Changing a Nanobody Against a Zinc Finger CHC2-Type Domain-Containing Protein

The target is a zinc finger CHC2-type domain-containing protein, possibly shown here as a single domain.

Target sequence: MRAYQFMEHNILVTISEYLNLTKRKKNYFGLCPFHYDKTPSFAVYPDRNMFHCFGCGAEGDSNDFIEKLCLLAWVRLRHTA

Starting nanobody, numbered sequentially along the chain: EVQLVESGGGLVQPGGSLRLSCAASGFTFRIHLMAWFRQAPGKEREGVSGILAALGTTYYADSVKGRFTISSDNAKNTVYLQMNSLRPEDTAVYYCARIDIMGNDGNLGGSMNYWGKGTLVTVSS

Co-folded model of the target and the binder:
Amino acid sequence: MRAYQFMEHNILVTISEYLNLTKRKKNYFGLCPFHYDKTPSFAVYPDRNMFHCFGCGAEGDSNDFIEKLCLLAWVRLRHTA
Amino acid sequence: EVQLVESGGGLVQPGGSLRLSCAASGFTFRIHLMAWFRQAPGKEREGVSGILAALGTTYYADSVKGRFTISSDNAKNTVYLQMNSLRPEDTAVYYCARIDIMGNDGNLGGSMNYWGKGTLVTVSS
Repeated sequence: MRAYQFMEHNILVTISEYLNLTKRKKNYFGLCPFHYDKTPSFAVYPDRNMFHCFGCGAEGDSNDFIEKLCLLAWVRLRHTA
Repeated sequence: EVQLVESGGGLVQPGGSLRLSCAASGFTFRIHLMAWFRQAPGKEREGVSGILAALGTTYYADSVKGRFTISSDNAKNTVYLQMNSLRPEDTAVYYCARIDIMGNDGNLGGSMNYWGKGTLVTVSS
């Protein structure tokens, strides 16, 4: 398994491992993992290899997505025991 | 099967140093968030440091910044924690963990699925 190469090549494939996404035209939308959200404000733009959340402003490439998830996991778990 | 084996703990005087190792097997550790946690008797487990080797990203608790350094050796599938300037309050059992950021309950980072058995670090005169 070459997940490192996977994370760098295609943002849609990468983010789809973690989120349910719904296609609208050529872009994809889902619930943002970085903040509480009732509406699908998290956008994935395959043609630009980027994401952007209209709710909280988080954005970046697939590496940024993974880094933000890791930070969230770190913050959540270091205080749970 | 995923296994994590810690080593390197021991008794050390205040101001001393220790290097902990976490040998991982059964998975490719560099694409997972790997972390060190510690638990002193009667206290809650707390996060010490974390690393995502694939991206070179590291995390530290405020209490250990500047004294502890997390690193990895991908060829050996091993994560290290270099602990310098040790203090009595660093005394704890140190655990290596793989943090599962693909949580099944809809909460990313909601559970750690894999722990080592721990290695004891005692800092005392």

Everything said here about structure and binding, outcomes included, was computed; none of it was measured in an assay.

The first design combined L55M in CDR2 with I99S and G109S in CDR3. L55M/I99S/G109S was predicted to weaken affinity for the target, so the starting nanobody remained the incumbent. The binder's Leu55 had rested against the target's Asn63, Ile66 and Glu67; Met55 kept the first and last but lost Ile66. Ile99 had packed on the target's Leu77, whereas Ser99 made only marginal contact there. Gly109 had touched Arg76 lightly, and Ser109 made no lasting contact. A likely reason is that serine, small and polar, suited greasy Leu77 poorly, though the three changes were not separated.

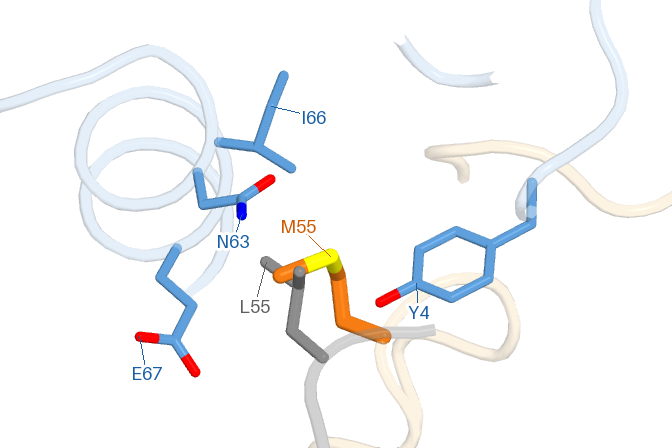
Close-up of L55M near the target's Tyr4, Asn63, Ile66 and Glu67, with the old side chain gray, the new one orange and target residues blue. The close-ups each come from a single predicted structure, whose polar contacts are dashed; the text goes by what most predictions agree on, which may be fewer bonds.

The next design made two CDR3 changes, M102A and L108P. The M102A/L108P variant was expected to bind the target about as well as the incumbent, and it was not adopted. Met102 had no lasting contact with the target, while Ala102 settled against its Tyr18. Leu108 had packed on the target's Pro33 and Leu69; Pro108 packed on Ala73 instead. The backbone hydrogen bond from position 108 to Arg76 survived the exchange. Perhaps one set of nonpolar contacts simply stood in for another.

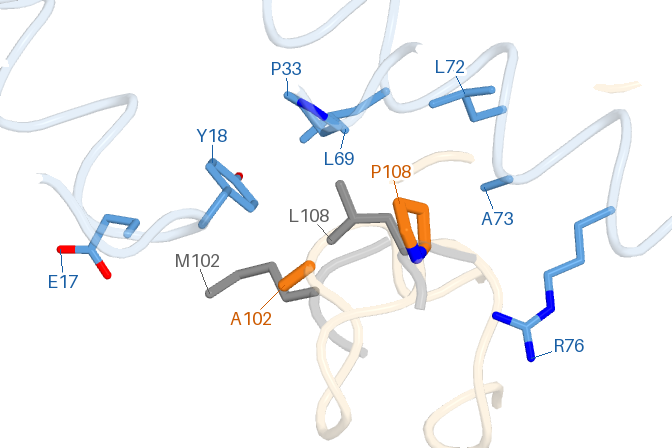
Close-up of M102A and L108P near the target's Glu17, Tyr18, Pro33, Leu69, Leu72, Ala73 and Arg76.

R30H in CDR1 was then paired with Y59K in CDR2. The reading of R30H/Y59K was probably a large loss in affinity, and the incumbent stayed. Arg30 had packed on the target's Tyr4. Tyr59 had lain against Cys70, Leu71 and Trp74, and its side chain had hydrogen-bonded to the backbone of Leu71. With the changes, the model could not settle on a reliable binding arrangement, so no new contacts can be read. Lysine has no aromatic ring to set against Trp74, which may have contributed, but R30H could have done so too.

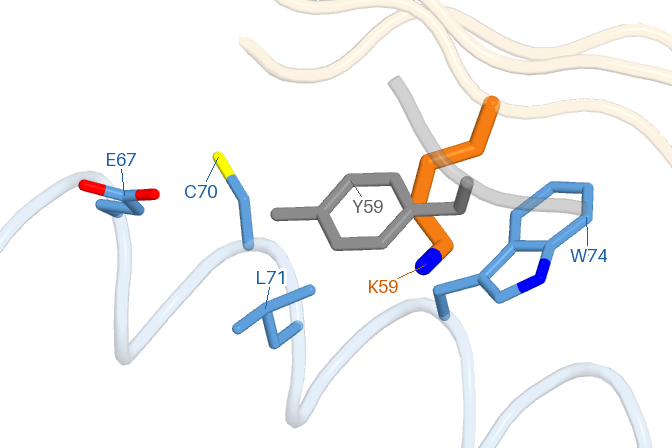
Close-up of Y59K near the target's Glu67, Cys70, Leu71 and Trp74.

The following design joined I31L in CDR1 to G50H in CDR2. I31L/G50H was predicted to weaken affinity for the target greatly, and it was set aside. The incumbent's Ile31 had packed on the target's Tyr4, and Gly50 had lightly met Trp74. No dependable pose was predicted for the variant. Leucine and isoleucine are alike in size and greasiness, so the contacts offer no clear explanation for the size of the loss. Histidine is much bulkier than glycine and may have crowded its surroundings, but neither change was tried alone.

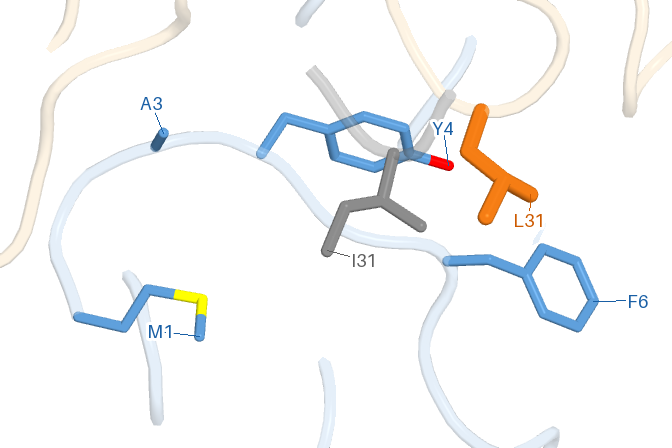
Close-up of I31L near the target's Met1, Ala3, Tyr4 and Phe6.

L33A in CDR1 and S111N in CDR3 came next. The L33A/S111N variant was expected to bind the target roughly as well as the incumbent, which kept its place. Leu33 had packed on the target's Cys70, and the shorter Ala33 only grazed it. Position 111 stayed at the edge of Leu77 with either residue. Elsewhere, the binder's Ile101 lost its contact with Ala73, while Gly47 gained a backbone-to-backbone hydrogen bond with Arg78. That gain may have offset the thinner packing.

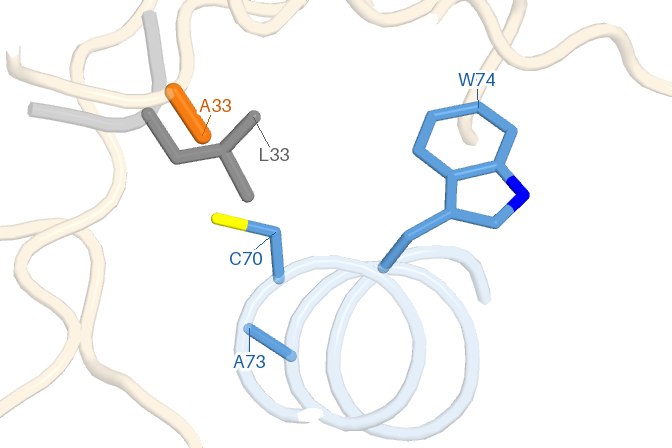
Close-up of L33A near the target's Cys70, Ala73 and Trp74.

R30H returned in another design, this time beside Y59R in CDR2. The reading of R30H/Y59R was probably a large loss in affinity, so nothing was carried forward. The residues replaced were the same as in the lysine design: Arg30 against the target's Tyr4, and Tyr59 against Cys70, Leu71 and Trp74. Again the model gave no trustworthy pose. Arginine, like lysine, exchanges an aromatic ring for a charged chain, which may suit this nonpolar surface poorly. Because R30H was present both times, its share of the loss remained unknown.

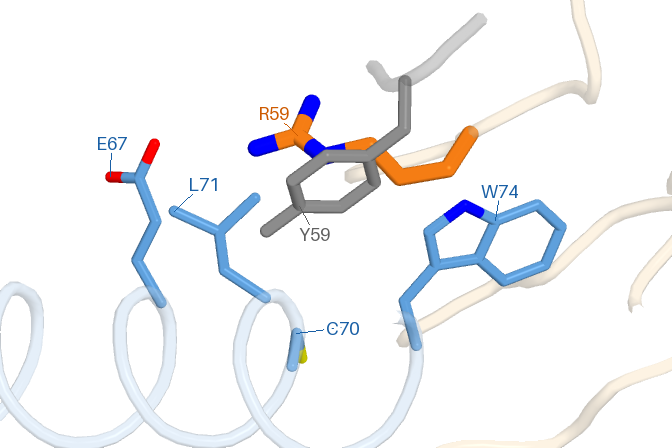
Close-up of Y59R near the target's Glu67, Cys70, Leu71 and Trp74.

F29P in CDR1 was combined with L52S in CDR2. F29P/L52S was predicted to improve affinity for the target, and both changes were carried into a new incumbent. Position 29 had no lasting target contact before or after, and Ser52 still packed on the target's Cys70 as Leu52 had. The differences lay in the neighbors: Ile31 now reached Tyr18 and Ile66, and Leu33 reached Ala73. In exchange, Tyr59 lost Cys70, Ile101 lost Ala73 and Leu108 lost Pro33. The contacts at the changed positions do not themselves explain the gain.

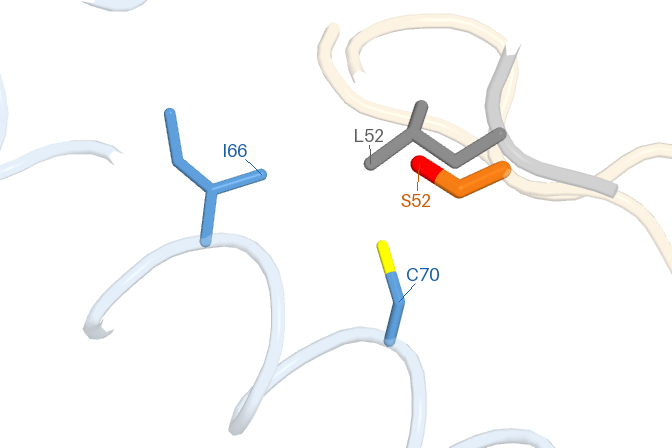
Close-up of L52S near the target's Ile66 and Cys70.

On this new background, Y59T in CDR2 was joined by D105E and G109R in CDR3. The Y59T/D105E/G109R variant was expected to bind the target far less tightly than the incumbent, and it was dropped. Tyr59 had packed on the target's Leu71 and Trp74, Asp105 had hydrogen-bonded to Asn20, and Gly109 had lightly met Pro33 and Arg76. No reliable pose emerged to show what replaced them. Arginine at 109 would have put a positive charge near the target's own Arg76, a plausible source of repulsion, though three changes were in play.

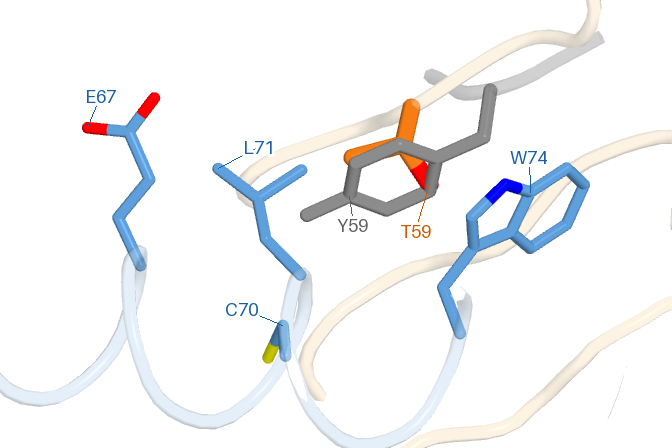
Close-up of Y59T near the target's Glu67, Cys70, Leu71 and Trp74.

Two CDR2 changes, A54P and Y59Q, were tried together. The reading of A54P/Y59Q was probably a loss in affinity, and the incumbent stood. Pro54 packed on the target's Tyr4, which Ala54 had only brushed along with Ala3 and Ile66. Gln59 kept the contact with Trp74 but lost Leu71. Farther off, Leu33 lost Cys70 and Leu108 lost His35, while Phe37 gained Ala81. Glutamine is polar and lacks tyrosine's ring, so it was probably a weaker partner for this surface.

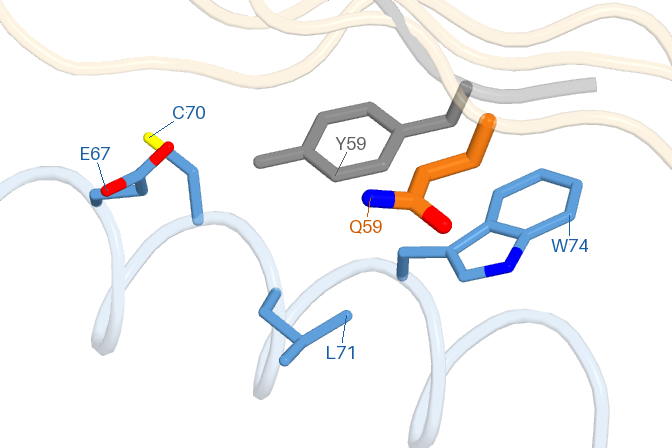
Close-up of Y59Q near the target's Glu67, Cys70, Leu71 and Trp74.

Another CDR2 pair followed, T57H with Y59I. T57H/Y59I was predicted to weaken affinity for the target greatly, and neither change was kept. Thr57 had sat at the margin of the target's Glu67, and Tyr59 had packed on Leu71 and Trp74. The model found no dependable arrangement for the variant. Isoleucine is nonpolar but not aromatic, so greasiness alone may not have been enough at position 59. The histidine at 57 could equally have been responsible.

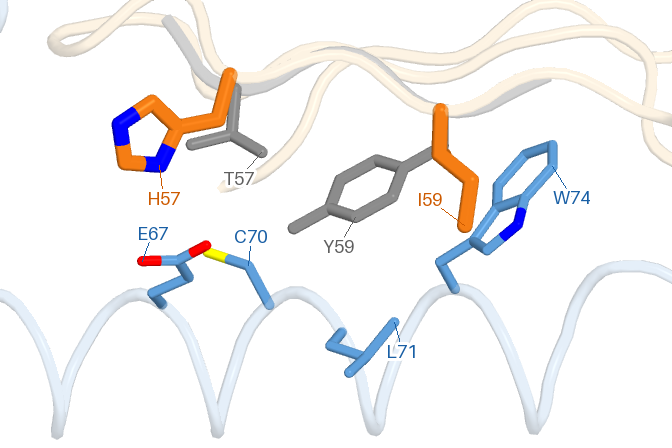
T57H and Y59I, with the variant laid onto the earlier design's pose, near the target's Glu67, Cys70, Leu71 and Trp74.

L33F in CDR1 was paired with N104M in CDR3. The L33F/N104M variant was expected to bind the target less tightly than the incumbent, which therefore remained. Leu33 had packed on the target's Cys70, Ala73 and Trp74; Phe33 held the last two but lost Cys70. Position 104 kept its backbone-to-backbone hydrogen bond with Tyr18. Nearby in CDR2, Ser52 lost Cys70 and Leu55 lost Ile66. Phenylalanine's greater bulk may have disturbed those neighbors.

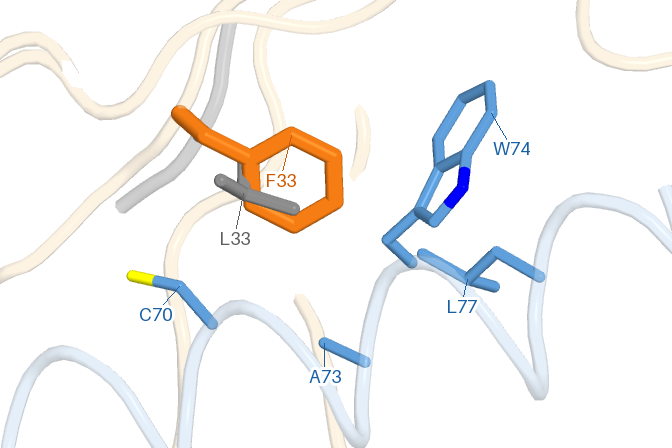
Close-up of L33F near the target's Cys70, Ala73, Trp74 and Leu77.

Position 33 changed again in a design that put L33N in CDR1 and G56R in CDR2. The reading of L33N/G56R was probably a large loss in affinity, and the incumbent was unchanged. Leu33 had held the target's Cys70, Ala73 and Trp74, whereas Gly56 had no lasting contact to lose. No trustworthy pose was predicted for the variant. Asparagine's polar side chain was probably a poor match for these largely nonpolar neighbors, although the large, charged Arg56 may also have interfered.

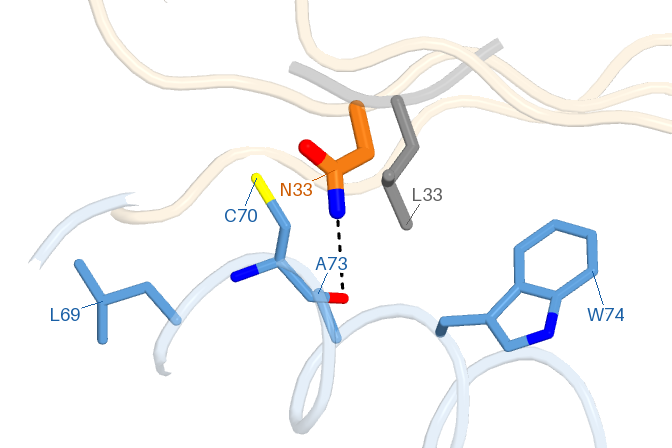
Close-up of L33N near the target's Leu69, Cys70, Ala73 and Trp74.

The next CDR2 pair was S52N with L55F. S52N/L55F was predicted to improve affinity for the target, and both changes joined the incumbent. Asn52 kept the contact with the target's Cys70 and added a hydrogen bond to Glu67. Phe55 retained Asn63, Ile66 and Glu67 and also reached Met7. The one listed loss was the contact of the binder's Phe37 with Arg78. The likely advantage was a polar partner for Glu67 together with a larger nonpolar surface at 55, but the two effects were not isolated.

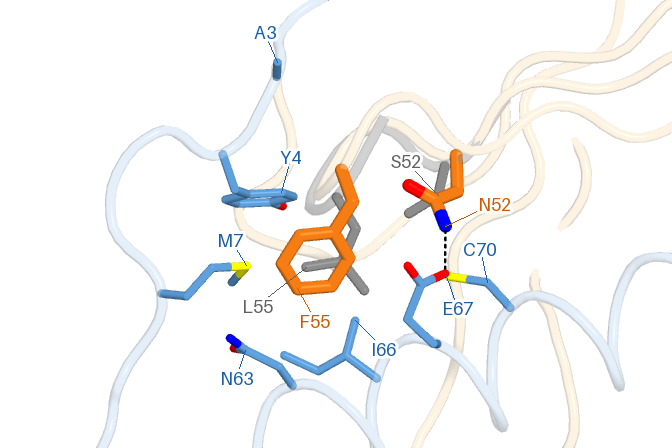
Close-up of S52N and L55F near the target's Ala3, Tyr4, Met7, Asn63, Ile66, Glu67 and Cys70.

H32M in CDR1 was then combined with N52Y and A53I in CDR2. The H32M/N52Y/A53I variant was expected to bind the target far less tightly than the incumbent, and it was rejected. His32 had only skimmed the target's Met1, and Ala53 had packed on that same residue. Asn52 had supplied the hydrogen bond to Glu67 and the contact with Cys70. The variant yielded no reliable pose. Tyr52 and Ile53 are both much larger than the residues they replaced, so crowding is a reasonable guess, but no more than that.

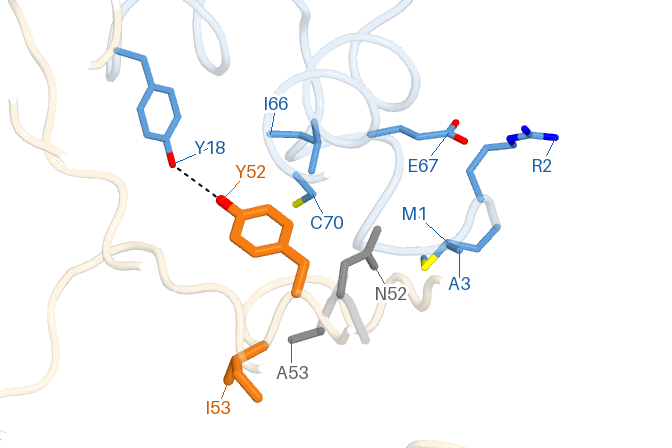
Close-up of N52Y and A53I near the target's Met1, Arg2, Ala3, Tyr18, Ile66, Glu67 and Cys70.

H32Y in CDR1 was tested with G103P and G109I in CDR3. The reading of H32Y/G103P/G109I was probably a gain in affinity, and all three changes were carried forward. Tyr32 made no lasting contact, but Pro103 packed on the target's Tyr18, which Gly103 had only grazed. Ile109 packed on Leu69 and formed a backbone hydrogen bond to Arg76. Ile31 gained a backbone hydrogen bond to Tyr18, while Asn107 lost one with Cys32. The added nonpolar contact in CDR3 probably helped, though no single change can be credited.

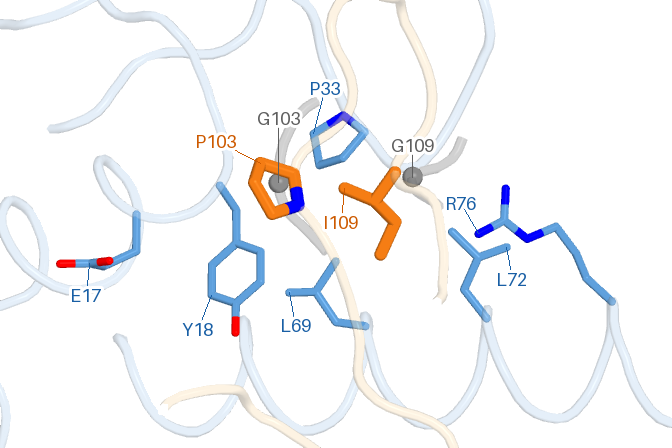
Close-up of G103P and G109I near the target's Glu17, Tyr18, Pro33, Leu69, Leu72 and Arg76.

One change in each CDR came next: R30S, A54L and L108G. R30S/A54L/L108G was predicted to weaken affinity for the target, and the incumbent kept its place. Arg30 had by now moved onto the target's Tyr18; Ser30 had no lasting contact, probably because its side chain is so much shorter. Leu54 did gain packing on Ile66. Gly108 only grazed Tyr18, in place of Leu108's light contacts with Pro33, His35 and Arg76. The backbone hydrogen bond from Ile31 to Tyr18 also disappeared.

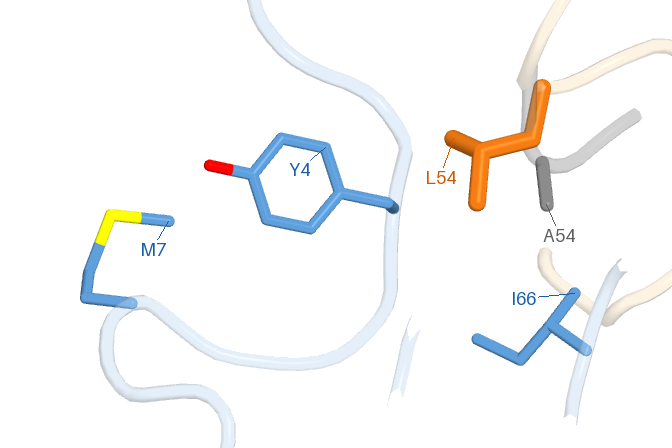
Close-up of A54L near the target's Tyr4, Met7 and Ile66.

R30G in CDR1 was paired with A53P in CDR2. The R30G/A53P variant was expected to bind the target less tightly than the incumbent, so neither change was retained. Gly30, having no side chain to lay on the target's Tyr18, only skimmed it and Ala3. Pro53 gained packing on Met1. Against that, Asn52 lost its hydrogen bond to Glu67, and Ile101 lost Cys70 and Ala73. The lost contacts fit the predicted decline, but they do not show which change caused it.

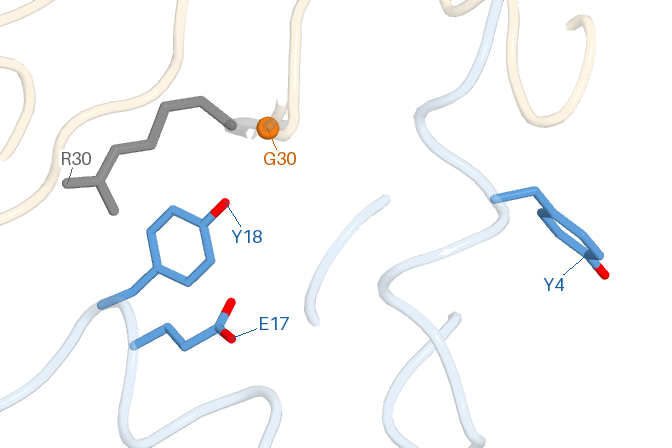
Close-up of R30G near the target's Tyr4, Glu17 and Tyr18.

I31Q in CDR1 was joined to T57L in CDR2. The reading of I31Q/T57L was probably a large loss in affinity, and the incumbent was retained. Ile31 had packed on the target's Tyr18 and Ile66 and made a backbone hydrogen bond to Tyr18; Gln31 had no lasting contact. Leu57 packed on Glu67 and Cys70 but gave up Thr57's hydrogen bond to Glu67, which a leucine side chain cannot make. The whole pose shifted, and Asn52 lost its hydrogen bond to Glu67, Phe55 its contact with Glu67, and Ile109 its contact with Leu69.

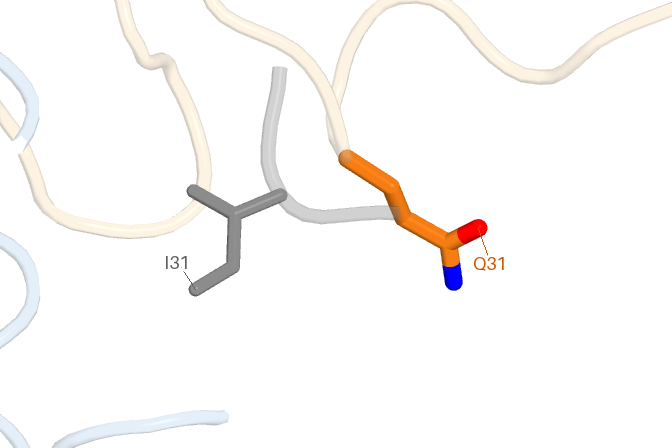
I31Q, with the old binder laid onto the new pose, where no target residue lies close enough to be drawn.

The overall best was therefore the design that had introduced H32Y, G103P and G109I. Relative to the starting nanobody it carried F29P, H32Y, L52N (reached by way of serine), L55F, G103P and G109I, and its predicted affinity was far better.

Final sequence: EVQLVESGGGLVQPGGSLRLSCAASGFTPRIYLMAWFRQAPGKEREGVSGINAAFGTTYYADSVKGRFTISSDNAKNTVYLQMNSLRPEDTAVYYCARIDIMPNDGNLIGSMNYWGKGTLVTVSS

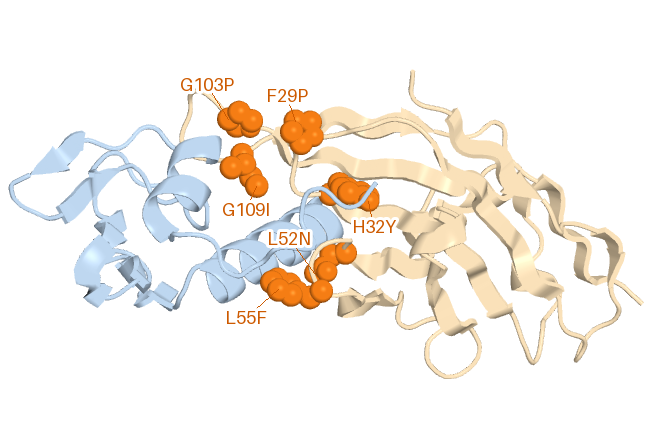
The whole final complex, with the target pale blue, the binder pale orange and the side chains that differ from the start shown as orange spheres.

What this target wants, as far as the predictions go, is a mostly nonpolar binding face with a few well-placed polar groups. At its center are the target's Cys70, Leu71, Ala73 and Trp74. The predictions favor tyrosine at binder position 59: lysine, arginine, threonine, glutamine and isoleucine all appeared in weaker designs, though always with other changes. Position 33 favors a medium-sized nonpolar residue; leucine served well and alanine was tolerated, while phenylalanine and asparagine came with losses. Ile101, never varied, packed on this same region.

Around Ile66 and Glu67, a large nonpolar side chain at position 55 and a small polar one at 52 were favored, with Thr57 best left alone. Near Tyr18, Ile31 and Arg30 are worth keeping, and proline at 103 was compatible with a gain. In CDR3, isoleucine suits 99, beside Leu77, and 109, beside Leu69; serine at either position, or arginine at 109, appeared only in weaker designs.

The things to avoid are charge or lost aromaticity at 59, polarity at 33 and bulk at 52. Since every design changed at least two residues, these remain preferences suggested by the predictions, and each would be best tested one change at a time.